# Designing a minibinder for NAD(P)H-hydrate epimerase

The target is NAD(P)H-hydrate epimerase from Alphaproteobacteria.

Target sequence: MSDEIDNTKDTKEQAVTSEQMEAMERVHIKAGGTFLELMDRAAEQATAFIKDKFKPCKTLVLCGPGDNGGSAYATARLLHDAGFEVTVAMDTTCEPQQSPEAQAERNAWHGKVYDFMDVDYAHYKLIVDGLFGTGLHQDLRGSYLKVVKLVNESPAKIVALDISSGVCSETGDVKIDAIQADYTVTFHRPKYGHYQKEGKKRSGRIVLRDVGIVMGDFEEPS

Starting binder: MITLEIFRSHPLLMEDGSIVLIAVYRWRFPDGSTRDGAGTISPDDLARIYRKYDVVRRPPLRR

The predicted pose of the binder on its target:
């Protein structure tokens, strides 16, 4: 299994849309898997990459309201267990509507959770961007735009989960702003936004990790 | 009169260079029972399925 993939021609040809990615996830679920398994494995792979690339350090994990936030909570827990000094931050001014899987991962984080406008972005050597994934066409607005600017201005290395927040996974377009990642850890297949337009620049080095999606065959009745 | 309902089908480039279709689908049997499925199928095999069964496309399932 390749731990890192160059973002050149061959990797690009494996890119998928968010609809294709959702279809592959549904295949996994119909074959007896769970979405929580995929979320856990994504966090395990992101953590494995981070451990390989960084020594334990002051780390900020930004958790958004959706499933990418769930993966980020899981990543925070795993990094904490690995000895990283982890701060978790999110938008605490509203209650997100979260999938059961994302809520389970949030509940498994036993540390404090800070409002992402209340942390000192200059304090951290590593920032994990779990604000938004391929959960589609969620434009950055309000405090999220402020956080993106603070992250991009920080001295930290930035690892984005799945896709840099603010980048359209289908096109690579950035409407107002997006996280400028040093690395993007993406799962199962890369996304078109990793290689196109502003998204190519914002993604940094693409790291593709296998999360064990089970691809079954089409079944005819017999 | 077995009906295949297709909710999604998308081409995917496999690592070996082949192109398959990933499909999310439901078989509907004459007695009204159903069998849900998801999986990959070659374009040639899907063409055979279209010839053998009553195939309809449906809006994507919620979720």

Nothing here was measured in a lab: every structure and outcome is a computed prediction.

## 1. P11Y/L13T/I22F/T40I

What's the binding verdict on P11Y/L13T/I22F/T40I in the starting binder?

Result: Unfavorable, with weaker predicted binding. Originally, the binder's P11 and L13 make backbone hydrogen bonds to target Q20 and R189, I22 rests on target A23, M24 and V27, and T40 pairs backbones with target G216 and F218. The variant cannot be placed reliably, so no single swap can be blamed. The starting design stays.

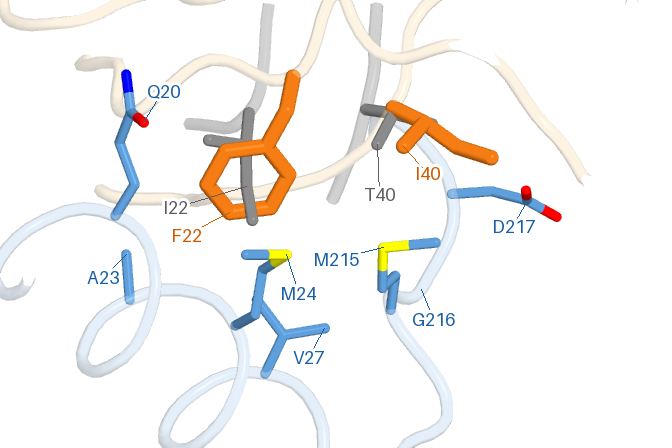
I22F and T40I near target A23, M24, V27 and G216, with old side chains gray, new ones orange and target residues blue. Only one of the repeated predictions is pictured each time, with dashes for its possible hydrogen bonds; the description keeps to bonds found in a majority of the models.

## 2. R8N

Judge the R8N variant: does binding to the target drop?

Result: No, predicted binding climbs sharply. On the binder's first strand, R8 forms a salt bridge with target E22 but sits near the equally positive target R26. Neutral N8 gives up the bridge and only grazes R26, so relief from repulsion may outweigh the loss. Elsewhere, binder R63 gains a salt bridge to target D67. R8N is carried forward.

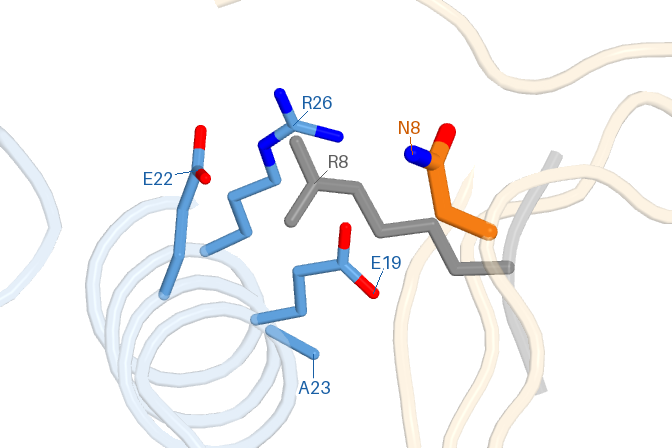
R8N beside target E19, E22, A23 and R26.

## 3. H10F/I22V/D45R

Does H10F/I22V/D45R compromise binding?

Result: It doesn't; it greatly strengthens predicted binding. Binder H10 lies against target E19 and Q20, whereas F10 covers Q20, A23 and M24, a greasier patch suited to its ring. The smaller V22 keeps target M24 but lets go of V27 and M215.

In the binder's helix, D45 has no lasting contact, while R45 leans on target F218 and hydrogen-bonds to its backbone. A positive charge plausibly suits that acidic target tail. All three swaps are kept, though their separate shares are unclear.

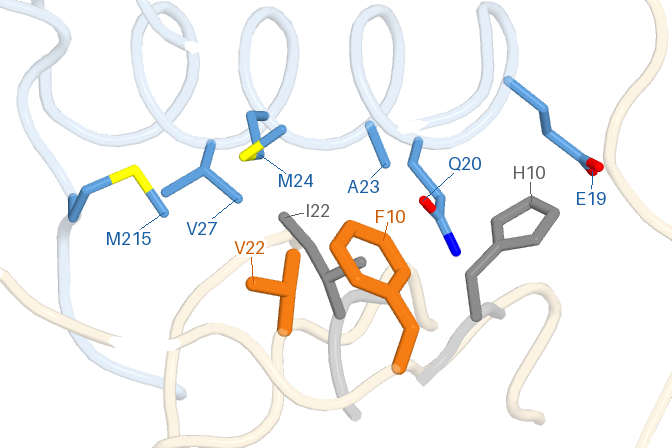
I22V and H10F with target Q20, A23, M24, V27 and M215.

## 4. L13N/W27N/G39L/R63K

What is the net effect when the best design so far takes L13N/W27N/G39L/R63K?

Result: A large net loss in predicted binding. No trustworthy complex emerges, so any cause is conjecture. Asparagine is too small to replace binder W27 across target F218, E220 and P221, and leucine may crowd the spot where G39 skims target V27 and G216 to F218. The other swaps alter L13, bonded to target R189, and R63, now paired with target E22. All are dropped.

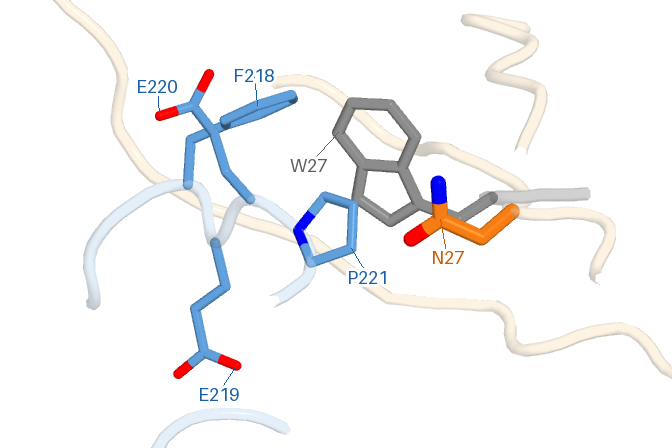
W27N, laid onto the earlier design's pose, with target F218, E219, E220 and P221.

## 5. A23L

What's the binding verdict on A23L?

Result: Indifferent, with no real predicted change. On the binder's second strand, A23 just reaches target F218, and the longer leucine settles against it. Binder A38 also picks up target K30. The added contact brings no clear benefit, and alanine stays.

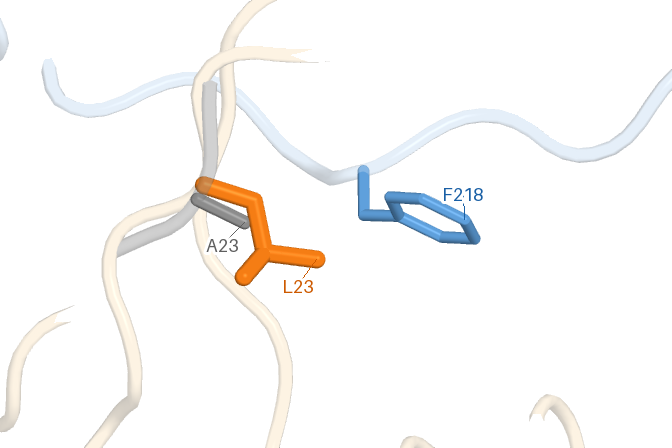
Binder swap A23L next to target F218.

## 6. S42K

Judge the S42K variant: does binding drop?

Result: No, it is predicted to hold steady. Neither serine nor lysine at this binder loop position keeps in touch with the target, which probably explains why the added charge matters so little. The swap is not kept.

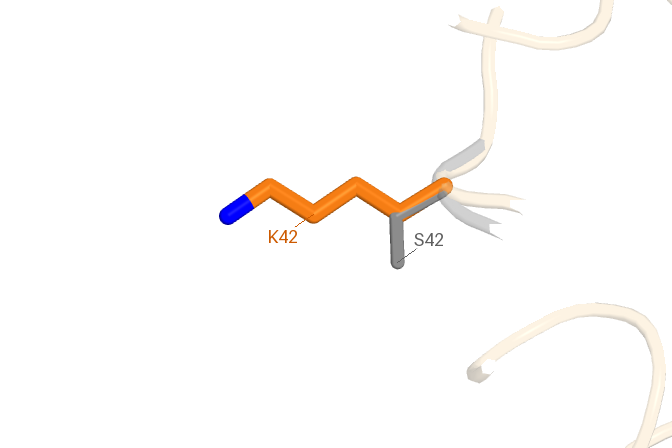
S42K, with no target residue close enough to draw.

## 7. A38E/K52H/R62Q

Does A38E/K52H/R62Q compromise binding?

Result: Yes, severely, according to the prediction. Binder A38, on the third strand, sits against target R26 and V27. Glutamate adds contact with K30 but forms no salt bridge with either positive neighbor. H52 and Q62 lose faint contacts with target E220 and R26.

Binder V22 and V24 also come away from target M24 and R26, suggesting that a larger residue at 38 may push the sheet off the target helix. The variant is set aside.

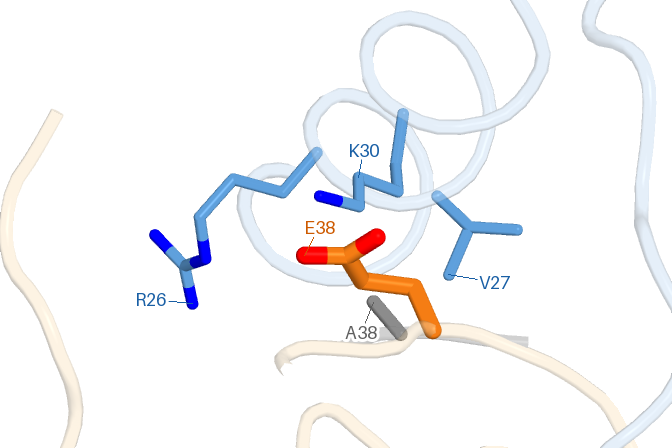
A38E facing target R26, V27 and K30.

## 8. M14F/W27F/K52Y

What is the net effect of M14F/W27F/K52Y on the best design so far?

Result: A steep net loss in modelled binding. Binder F27 still covers target F218, E220 and P221, but it lacks tryptophan's ring NH, and the hydrogen bond to the target E219 backbone disappears. That is a plausible cause, though not isolated: Y52 also loses lysine's light touch on target E220. F14, like methionine, only brushes the target. None is kept.

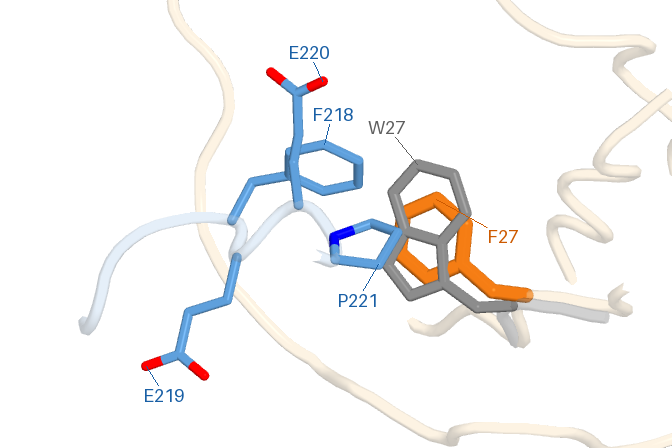
W27F against target F218, E219, E220 and P221.

## 9. L4Y/V22I/F29Y/K52M

What's the binding verdict on L4Y/V22I/F29Y/K52M?

Result: Unfavorable, with much weaker predicted binding. Binder Y4 and Y29 retain their predecessors' contacts with target F218 and P221, and I22 adds target M215 to M24. M52 gives up a marginal contact with target E220. These small differences do not explain the fall, and the swaps are dropped.

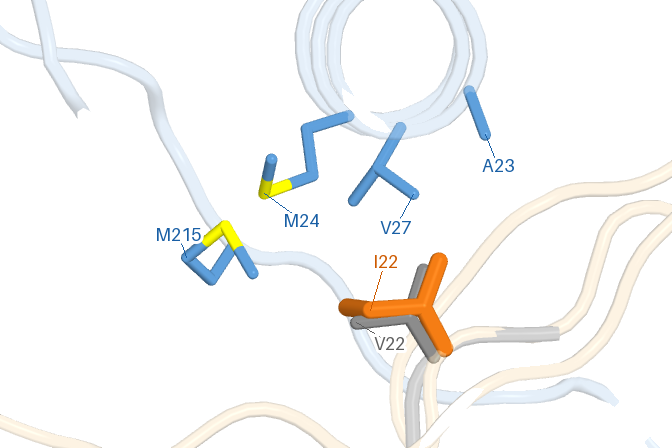
V22I near target A23, M24, V27 and M215.

## 10. N8V/D36T/I49E/P60I

Judge the N8V/D36T/I49E/P60I variant: does binding drop?

Result: Yes, predicted binding drops sharply. Binder I49 lies on target F218 and E220; glutamate loses that packing and puts a negative charge beside E220. This is the likeliest culprit, since V8 and I60 keep the previous contacts and T36 gains hydrogen bonds to target K30. The best design so far stands.

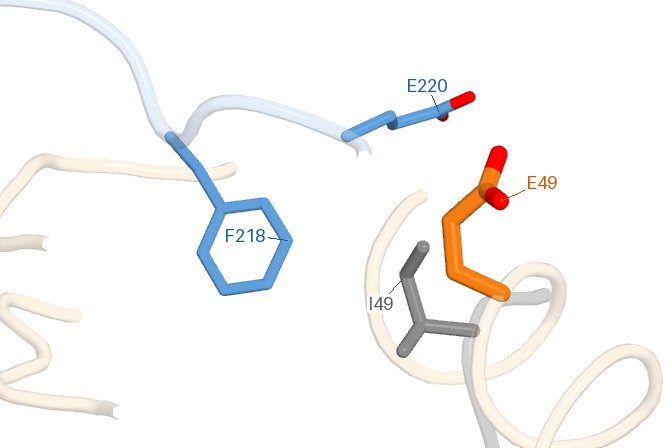
I49E beside target F218 and E220.

## 11. S9A/S33T/T40L

Does S9A/S33T/T40L compromise binding?

Result: No, predicted binding is intact. Binder positions 9 and 33 have no lasting target contact before or after. L40 loses threonine's additional hydrogen bond to target G216, yet still touches target M215 and pairs backbones with G216 and F218. The main chain seems to do the important work here. With no gain, the swaps are left behind.

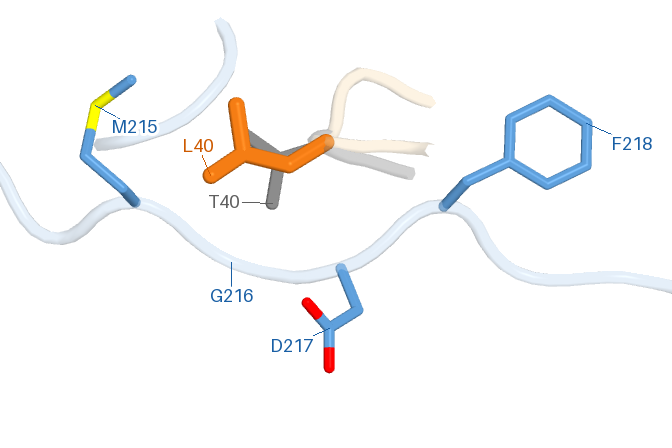
T40L along target M215, G216, D217 and F218.

## 12. R45Q

What is the net effect of R45Q on the best design so far?

Result: A large net loss in predicted binding. Binder Q45 hardly reaches target F218, giving up arginine's packing and its hydrogen bond to that backbone. Binder I49 also leaves target E220, although R48 gains a salt bridge there. This lone swap suggests that arginine's length and charge matter, since neutral glutamine cannot stand in. R45 stays.

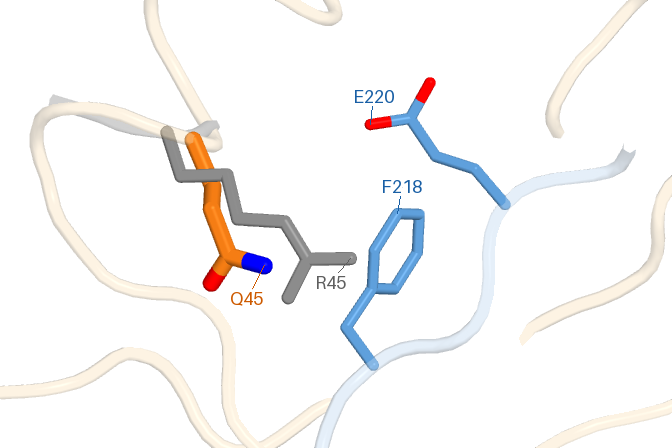
R45Q near target F218 and E220.

## 13. V22Y/Y53V/L61E

What's the binding verdict on V22Y/Y53V/L61E?

Result: Unfavorable, with weaker binding expected. Binder Y22 adds target M215 to M24, but its bulk may disturb neighbors, as F10 and V24 both leave target A23. Shrinking binder Y53 to valine removes its contacts with target E220 and P221. E61 gains a salt bridge to target K30, apparently too little to compensate. None is kept.

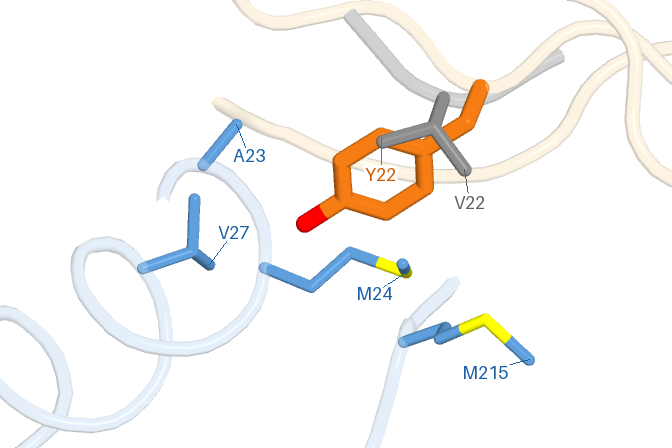
V22Y with target A23, M24, V27 and M215.

## 14. L12I/F29W/A38L

Judge the L12I/F29W/A38L variant: does binding drop?

Result: Yes, modelled binding drops heavily. Binder I12 loses leucine's packing on target M24 and R189, while W29 keeps target P221. L38 retains target V27 but loses R26, and binder V22 and V24 again slip from the helix. This echoes A38E and hints at limited room, though neither swap is tested alone. The variant is discarded.

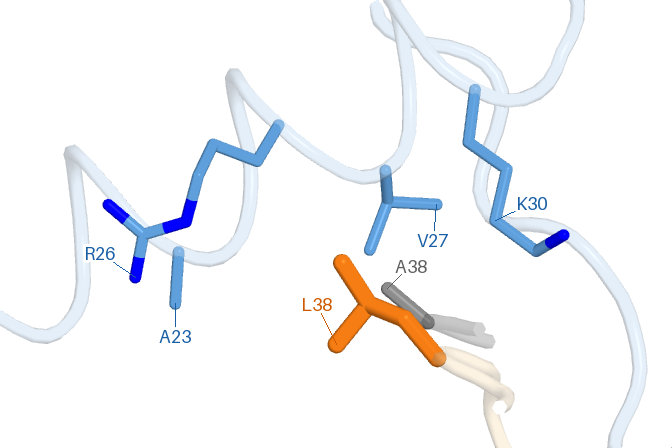
A38L facing target A23, R26, V27 and K30.

## 15. I6L/L21M/A23L/D54R

Does I6L/L21M/A23L/D54R compromise binding?

Result: It doesn't; it strengthens predicted binding. Binder L23 again settles on target F218, but that swap alone changed little. Positions 6, 21 and 54 have no lasting target contact before or after, and R45 even loses its hydrogen bond to target F218. The contacts do not explain the gain; an effect on the binder's fold or overall charge is possible. All four swaps are kept.

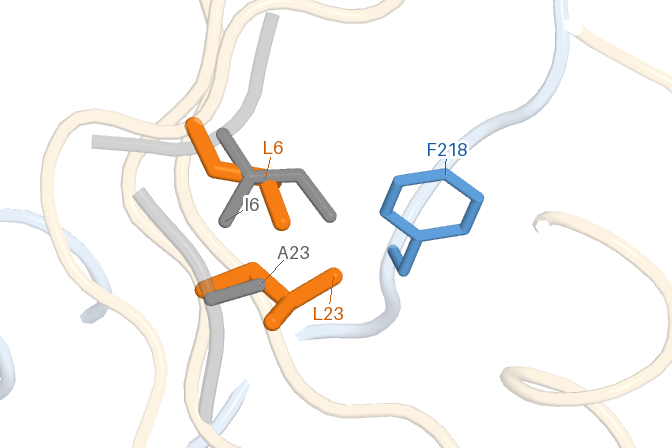
Binder swaps A23L and I6L, with target F218.

## What this target wants

The best design overall carries I6L/R8N/H10F/L21M/I22V/A23L/D45R/D54R. It has a confidently modelled interface and far stronger predicted binding than the start.

Final binder: MITLELFNSFPLLMEDGSIVMVLVYRWRFPDGSTRDGAGTISPDRLARIYRKYRVVRRPPLRR

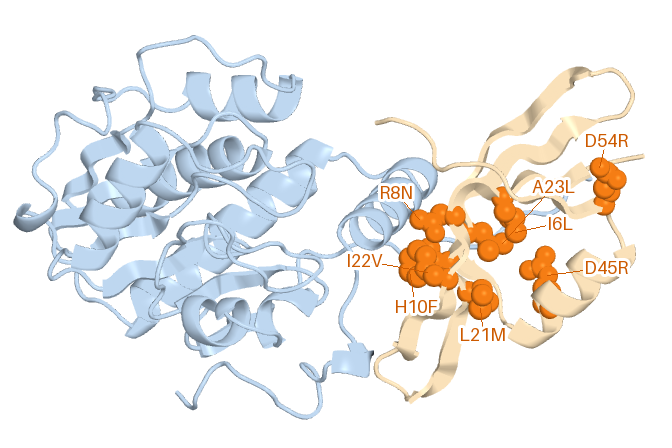
The whole final complex, with the target pale blue, the binder pale orange and side chains that differ from the start as orange spheres.

Along the target's tail, the predictions favor surrounding F218 with hydrophobic binder residues such as L4, Y25, W27, I41 and I49, and covering P221 with W27, F29 and Y53. They favor tryptophan at 27, bonded to the target E219 backbone, and backbone pairing at 40, where threonine or leucine serves. Arginine is preferred at 45, although it has no steady contact in the final model, and K52 pairs with target E220.

Against the target helix from Q20 to K30, they favor neutral N8, aromatic F10, leucine at 12 and small side chains at 22 and 38.

The predictions argue against arginine at binder position 8, near target R26, and against aspartate or glutamine at 45. More tentatively, because those swaps come in groups, they disfavor an acid at 49, bulk at 22, 38 or 39, and smaller replacements for W27 or Y53.